# Mutations in a nanobody modelled against BamE

The target is the outer membrane protein assembly factor BamE from Bacteroidota.

Target sequence: MSYNPNYPFDKEKWLTNKDKRYELSADIIESKMLIGKTKSEIKQLLGDEGNSDNSDYWNYYLGFRSGFAIIDASVLYNEFEDGKAVKIGQRET

Starting nanobody binder, numbered sequentially along the chain: EVQLVESGGGLVQPGGSLRLSCTTSTSILRFNVLGWYRQAPGKQRELVASIIGQDVLKYADSMKGRFTISRDNARNTVFLEMNNLTTEDTAVYYCNAKRLIGPDEDDDYWGQGTQVTVSS

Structure prediction before any mutation:
């Protein structure tokens, strides 16, 4: 059983506190707020992280989770089909 | 084919400094994670420092404050500046570049390594 904060998505917190994005990512995934969005719409919501417009697989830094000895960063991944997000999840780097 | 070429290793006295370079054969912007690892004889390879994305830096606890990782996108190069070296820093240092291409799938590239020897 692990402790993992799960706060509602907040664009201001997302943009200003990159090391704590892991506190927001579960809401992003569970609400499906990005599913069906275009690359441009996702950049408007989450910012420009330097992901290529030619890539159908994007990553956003989430930080290092607290409560355990975590040595790798986590990212929010976005998979696109036909220019729209179809799969959103979290993985370690 | 992606190639990583390390340089800058060598013999140095304790307390000394070295700067390692790793040049990629393709644009460095293609990679999601860039890093330096090291492996001493008889030990497992361990993370030294990494850059996640463009500007998020991670250091192993024992290296923080002494080592600095940086990147130069125009030259397709990642650097490791190592200061206040001790004999415990003697190892082969490897450059690593990783592209995250799926939820559990990576392209992962390694250089040949460069030897750093700290000897009094």
């Amino acid at each position: 059983m692990s402790y993992n904060p799960n706060y509602p998505f907040d664009k201001e917190k997302w943009l200003t506190n990159k090391d704590k994005r892991y506190e927001l990512s579960a809401d992003i995934i569970e609400s499906k707020m990005l599913i069906g969005k275009t690359k441009s719409e996702i950049k408007q919501l989450l910012g420009d992280e330097g992901n290529s417009d030619n890539s159908d697989y994007w990553n956003y830094y989430l930080g290092f989770r607290s409560g355990f000895a975590i040595i790798d960063a986590s990212v929010l991944y976005n998979e696109f089909e036909d220019g729209k997000a179809v799969k959103i999840g979290q993985r370690e780097t | 084919e992606v190639q990583l070429v390390e340089s800058g290793g060598g013999l140095v006295q304790p307390g000394g400094s070295l700067r390692l370079s790793c040049t990629t054969s393709t644009s460095i912007l293609r990679f999601n994670v860039l890093g330096w690892y090291r492996q001493a004889p008889g030990k497992q390879r361990e993370l030294v420092a990494s850059i996640i994305g463009q500007d998020v830096l991670k250091y192993a606890d024992s290296m923080k404050g002494r080592f600095t990782i940086s990147r130069d996108n125009a030259r397709n190069t990642v650097f490791l500046e190592m200061n206040n070296l001790t004999t415990e820093d003697t190892a082969v240092y490897y450059c690593n570049a990783k592209r995250l291409i799926g939820p559990d799938e990576d392209d992962d590239y390694w250089g040949q390594g460069t030897q750093v020897t700290v000897s009094s």

Every structure and binding outcome described here is a computational prediction, not a measurement.

## 1. Binder positions 101, 102 and 104

If leucine in place of Ile101, phenylalanine in place of Gly102 and glutamate in place of Asp104 are engineered into CDR3, the target is predicted to find the binder a far looser partner. Originally, the Gly102 backbone hydrogen-bonds to target Tyr57 and Arg91, while the other two residues only graze the target. The candidate has no reliable pose, and no single mutation can be blamed.

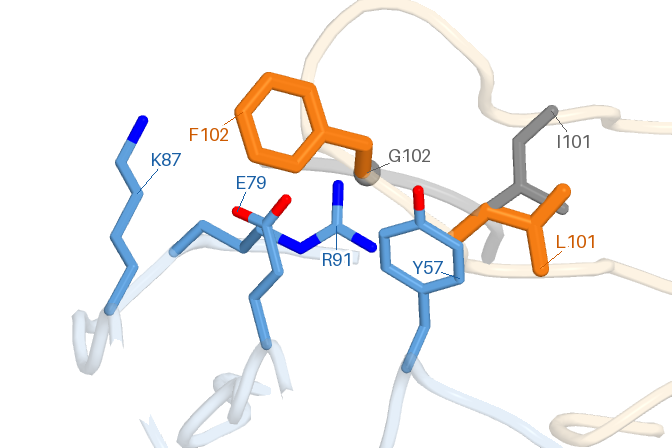
Binder Phe102 and Leu101 near target Tyr57, Glu79 and Arg91, with old side chains gray, new ones orange and target residues blue. In every panel, a dashed line is a polar contact in that particular model; some don't hold up in repeat predictions, and the text doesn't count them.

## 2. Binder positions 101 and 105

Threonine in place of Ile101 and aspartate in place of Glu105 leave predicted affinity about the same. Threonine brushes target Tyr57, as isoleucine does. Position 105 goes from grazing target Arg91 to forming a backbone hydrogen bond with it, without evident benefit. The starting sequence remains the working design.

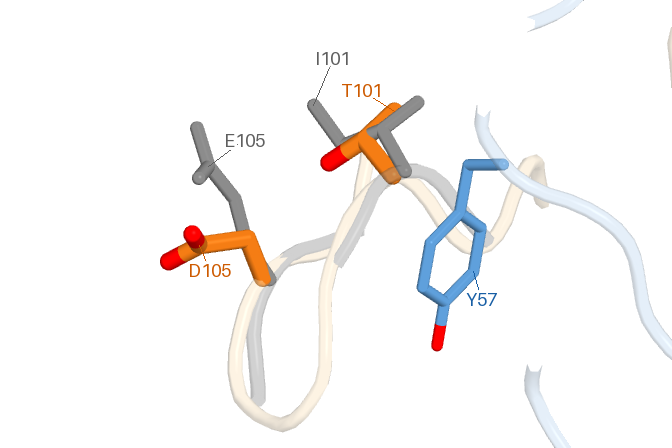
Binder Asp105 and Thr101, shown with target Tyr57.

## 3. Binder positions 58, 101 and 103

The binder bearing serine in place of Lys58, arginine in place of Ile101 and alanine in place of Pro103 is predicted to engage the target more tightly than the working design. In CDR2, Ser58 trades lysine's contact with target Phe64 for packing and a hydrogen bond with target Tyr61, while binder Leu47 picks up Phe64. Arg101 lies against target Tyr57, a plausible pairing of a long cationic side chain and an aromatic ring. Ala103 keeps proline's contact with target Tyr77 and adds backbone hydrogen bonds to target Glu79 and Arg91. All three mutations are carried forward.

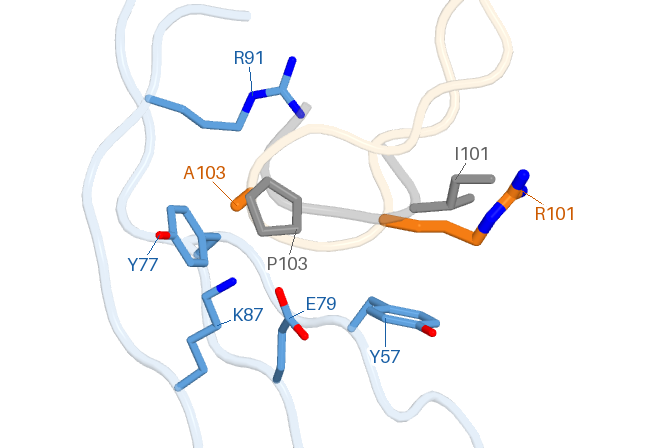
Binder Ala103 and Arg101 beside target Tyr57, Tyr77, Glu79 and Arg91.

## 4. Binder positions 100, 102 and 106

By the model's reckoning, the candidate with alanine in place of Leu100, tyrosine in place of Gly102 and threonine in place of Asp106 is a much weaker binder than the working design. All three original residues engage target Arg91, through packing, a backbone hydrogen bond and a salt bridge, respectively. Disturbing them together may explain why no dependable pose emerges.

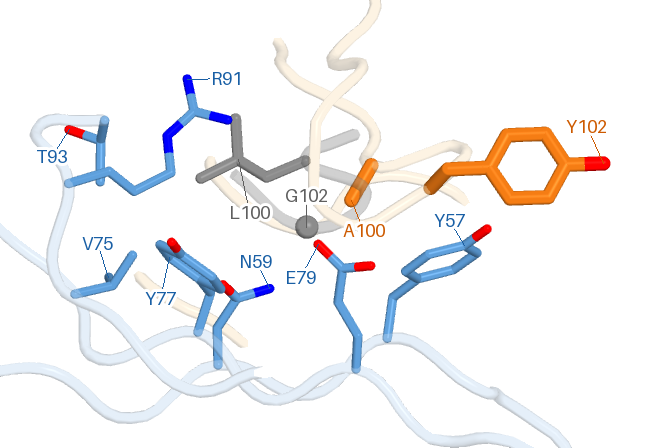
Binder Ala100 and Tyr102, laid onto the working design's pose near target Tyr57, Tyr77, Arg91 and Thr93.

## 5. Binder position 98

With phenylalanine in place of Lys98, the target is expected to find the binder a far looser partner. Lysine rests against target Thr93, whereas the candidate cannot be placed with confidence. A rigid ring may be a poor substitute for a flexible, charged chain beside this polar residue.

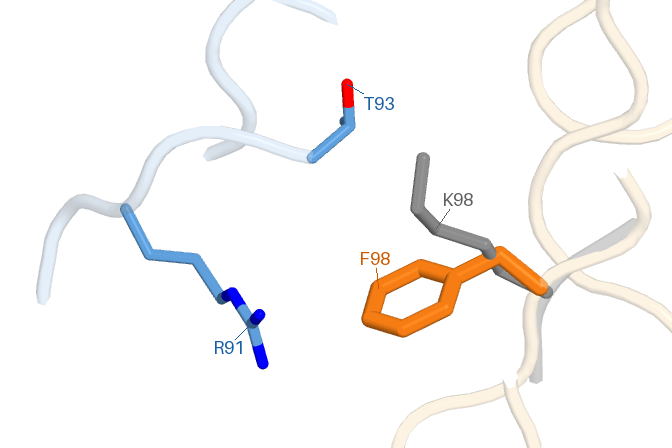
Binder Phe98, laid onto the working design's pose near target Arg91 and Thr93.

## 6. Binder position 102

Methionine in place of Gly102 sharply decreases the binder's predicted affinity. Glycine's backbone hydrogen-bonds to target Arg91, and this mutation alone leaves no credible pose. The loop probably needs glycine's small size or backbone freedom to approach so closely.

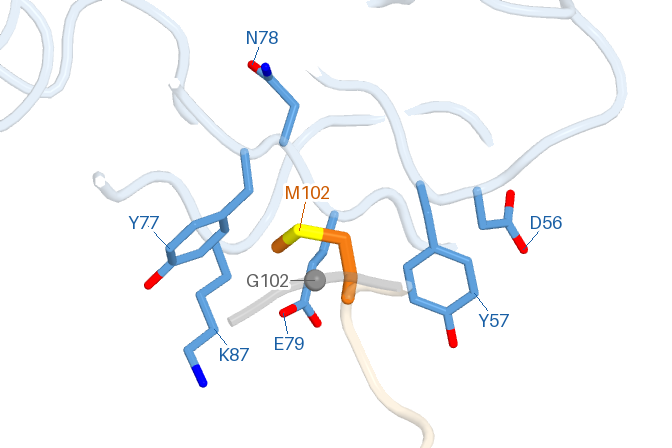
Binder Met102, laid onto the working design's pose near target Tyr57, Tyr77 and Glu79.

## 7. Binder positions 59 and 105

The binder bearing alanine in place of Tyr59 and aspartate in place of Glu105 engages the target more tightly in the model than the working design does. Ala59 packs against target Phe64, which tyrosine only grazes, while Asp105 has no consistent contact. Binder Ile52 gains target Val75, and binder Gln54 forms a backbone hydrogen bond with target Glu49, although binder Ser58 loses its bond to target Tyr61. The smaller residue may let CDR2 settle differently, but neither mutation is tested alone. Both enter the working design.

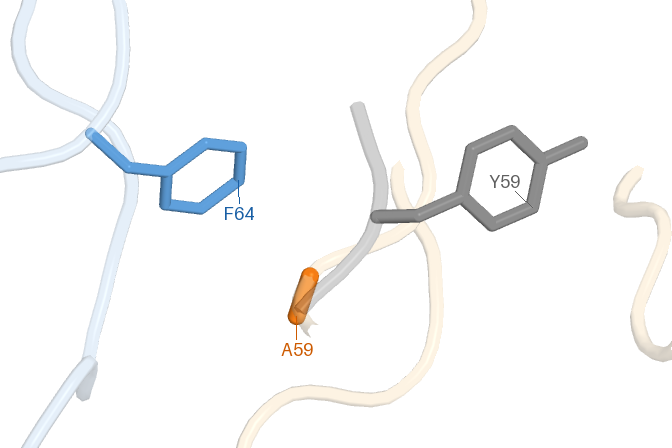
Binder Ala59 beside target Phe64.

## 8. Binder position 102

By the model's reckoning, tryptophan in place of Gly102 makes a far weaker binder than the working design. The ring reaches target Tyr77, Lys87 and Ile88, but positions 102 and 103 both lose their backbone hydrogen bonds to target Arg91. The new packing apparently cannot compensate for disrupting the loop's close fit.

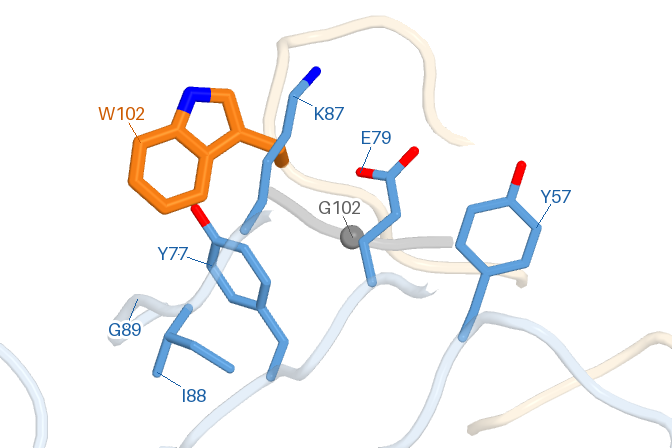
Binder Trp102 among target Tyr57, Tyr77, Lys87 and Ile88.

## 9. Binder positions 57 and 59

If tyrosine in place of Leu57 and proline in place of Ala59 are introduced, the target is predicted to find the binder an essentially unchanged partner. Tyrosine keeps leucine's contact with target Tyr61 but not with target Phe64, which proline touches as alanine does. Binder Gln54 releases target Glu49, at little apparent net cost. Neither mutation is kept.

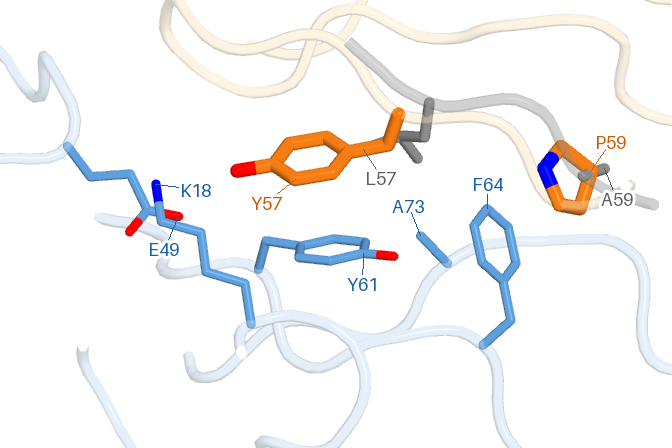
Binder Tyr57 and Pro59 near target Glu49, Tyr61 and Phe64.

## 10. Binder position 103

Restoring proline in place of Ala103 greatly decreases predicted affinity. Proline retains the contact with target Tyr77 and the backbone bond to target Arg91, and adds packing on target Glu79. However, binder Arg101 leaves target Tyr57, which now bonds to the backbone of binder Gly102. Proline's constrained backbone may reshape the loop unfavorably, though the contacts scarcely explain so large a drop.

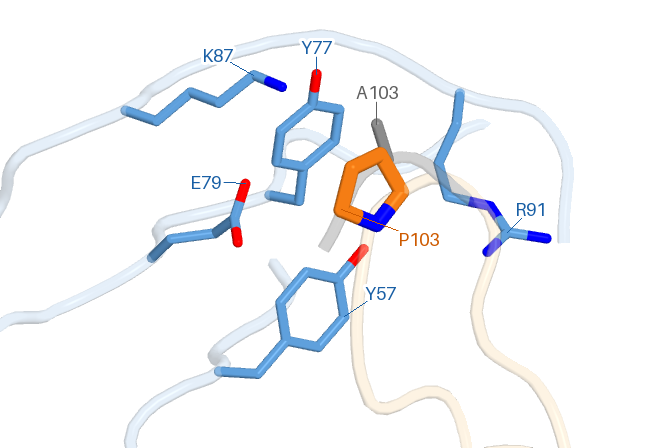
Binder Pro103 near target Tyr57, Tyr77, Glu79 and Arg91.

## 11. Binder positions 32, 57 and 103

The binder bearing threonine in place of Asn32, serine in place of Leu57 and phenylalanine in place of Ala103 is expected to engage the target much less tightly than the working design. In CDR1, Thr32 packs on target Asn59, which asparagine only brushes, and Phe103 reproduces alanine's contacts. Ser57 gives up leucine's hydrophobic packing on target Tyr61 and Phe64, a plausible but unisolated cause.

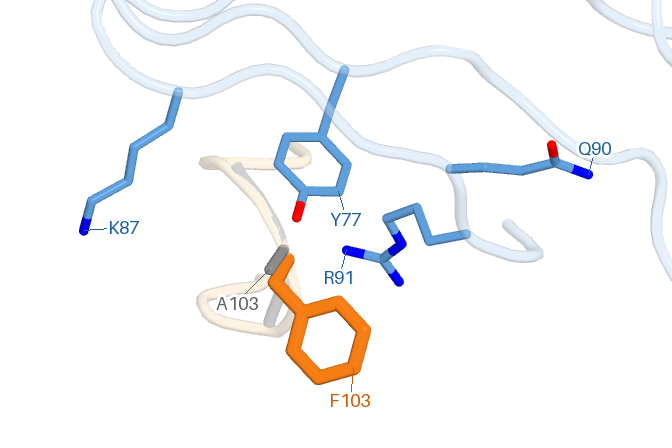
Binder Phe103 near target Tyr77, Lys87 and Arg91.

## 12. Binder position 98

By the model's reckoning, the candidate with serine in place of Lys98 is a weaker binder than the working design. Serine makes no steady contact where lysine reaches target Thr93. Taken with the phenylalanine result, this suggests a need for both reach and flexibility or charge.

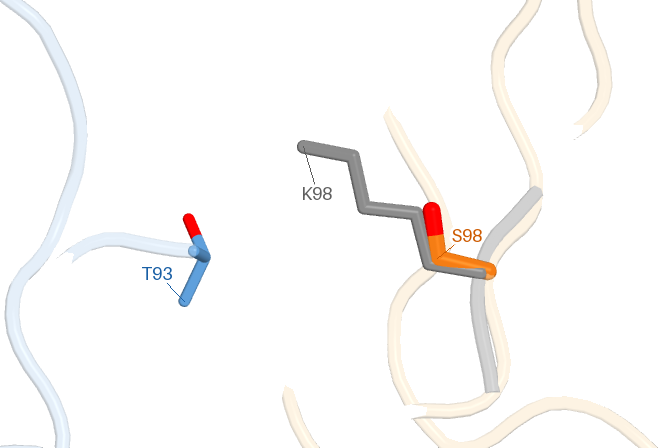
Binder Ser98 shown with target Thr93.

## 13. Binder position 53

With lysine in place of Gly53 in CDR2, the target is predicted to find the binder a far looser partner. Glycine hardly meets target Glu49, whereas lysine packs on target Glu49 and Asn59 and hydrogen-bonds to target Asn51. Meanwhile, binder Ile52 loses target Val75 and binder Gln54 loses Glu49. The long side chain may displace its neighbors.

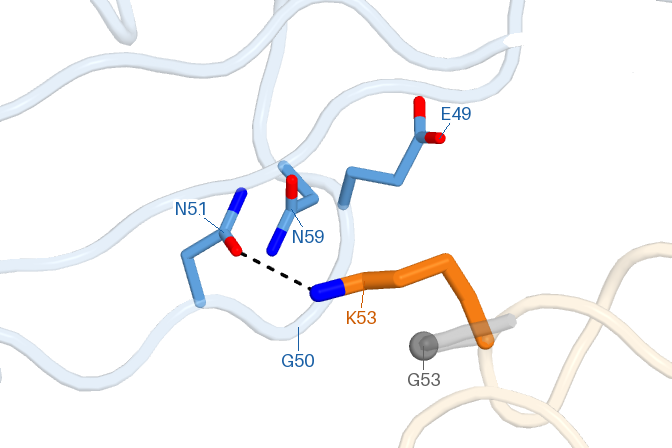
Binder Lys53 beside target Glu49, Gly50, Asn51 and Asn59.

## 14. Binder positions 57 and 102

Tryptophan in place of Leu57 and aspartate in place of Gly102 steeply decrease computed affinity. Tryptophan preserves the packing on target Tyr61 and Phe64. Aspartate loses glycine's bond to target Arg91 and sits near the like-charged target Glu79, while binder Ala103 releases target Tyr77 and Arg91. Given the other substitutions at 102, aspartate is the likelier cause.

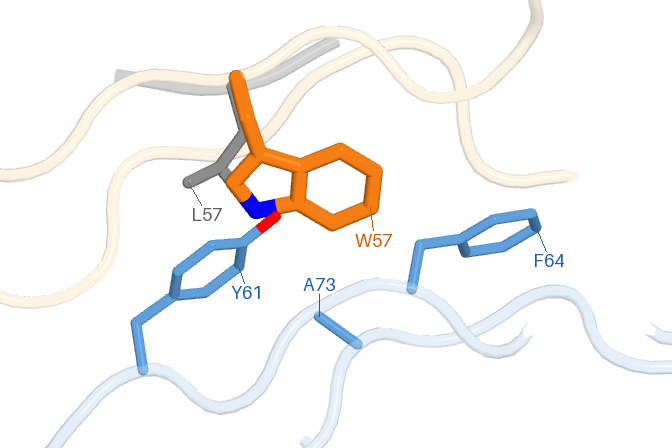
Binder Trp57 near target Tyr61, Phe64 and Ala73.

## 15. Binder position 53

The binder bearing asparagine in place of Gly53 is predicted to engage the target more tightly than the working design. Where glycine offers almost no contact, asparagine hydrogen-bonds to target Asn51 and the backbones of target Glu49 and Asn59, and packs on target Gly50. Binder Gln54 loses Glu49, but binder Val56 regains it along with target Tyr61. A short, neutral amide that both donates and accepts hydrogen bonds seems to suit this polar site. The mutation is carried forward.

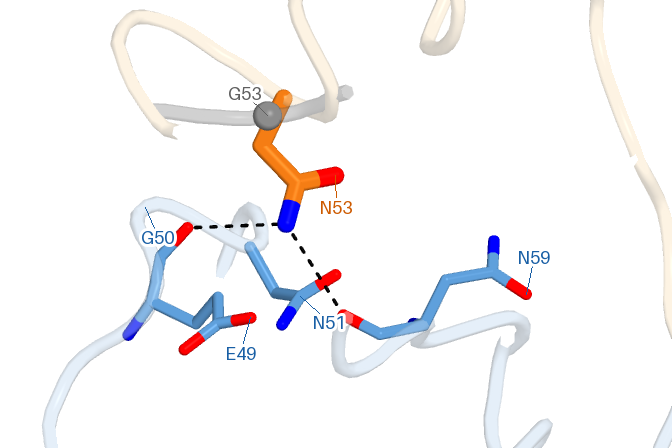
Binder Asn53 beside target Glu49, Gly50, Asn51 and Asn59.

## 16. Binder positions 32, 53 and 106

By the model's reckoning, valine in place of Asn32, aspartate in place of Asn53 and glutamate in place of Asp106 make a far weaker binder than the working design. Val32 packs on target Asn59, and Glu106 keeps the salt bridge to target Arg91. Asp53 exchanges asparagine's hydrogen bonds for one to the backbone of target Tyr61 and sits near the negative target Glu49. The pose shifts, and binder Tyr37 and Leu47 lose target Asp72. Charge repulsion may contribute, although no mutation is isolated.

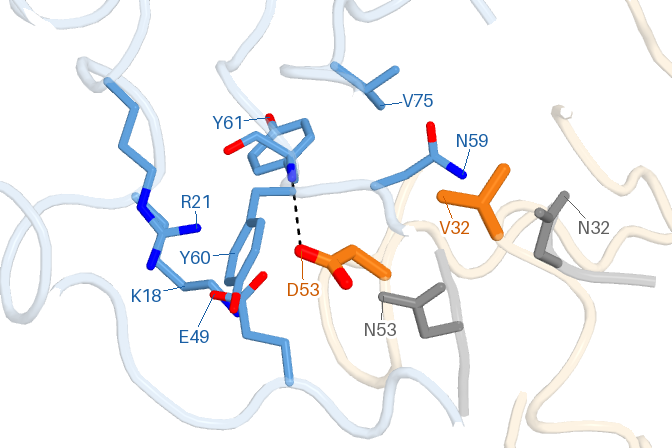
Binder Asp53 and Val32 near target Glu49, Asn59, Tyr60 and Tyr61.

## The best design and what the target favors

Candidate 15 is the best overall, with a confidently modelled interface and far stronger predicted binding than the starting nanobody. It carries Asn53, Ser58, Ala59, Arg101, Ala103 and Asp105.

Final sequence: EVQLVESGGGLVQPGGSLRLSCTTSTSILRFNVLGWYRQAPGKQRELVASIINQDVLSAADSMKGRFTISRDNARNTVFLEMNNLTTEDTAVYYCNAKRLRGADDDDDYWGQGTQVTVSS

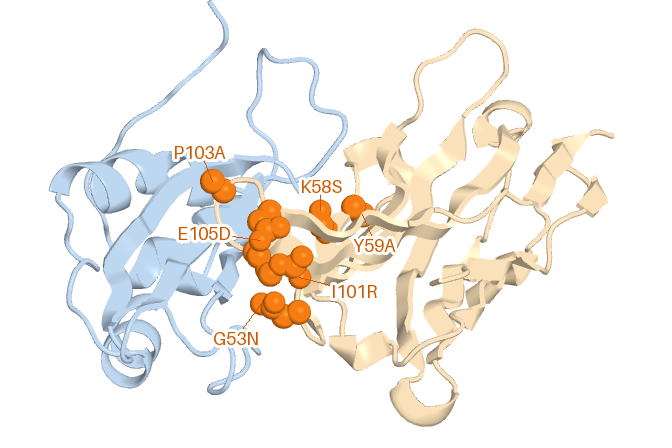
The final complex, with the target pale blue, the binder pale orange and side chains that differ from the start as orange spheres.

The predictions favor a CDR3 that fits closely around target Arg91, with binder Gly102 and Ala103 supplying backbone hydrogen bonds, Leu100 packing and Asp106 forming a salt bridge. Binder Lys98 reaches target Thr93, and Arg101 lies against target Tyr57.

In CDR2, they favor a short, neutral amide at binder position 53 and hydrophobic residues at 52, 56 and 57 around target Tyr61. Small residues at 58 and 59 accompany improvements, though only in combination with other mutations. From the framework, binder Tyr37, Leu47 and Lys64 engage target Asp72, Phe64 and Asp19, respectively.

The predictions disfavor every tested replacement of binder Gly102 or Lys98, proline at 103 and lysine at 53. Less certainly, they also argue against serine at 57 and acidic side chains close to target Glu49 or Glu79.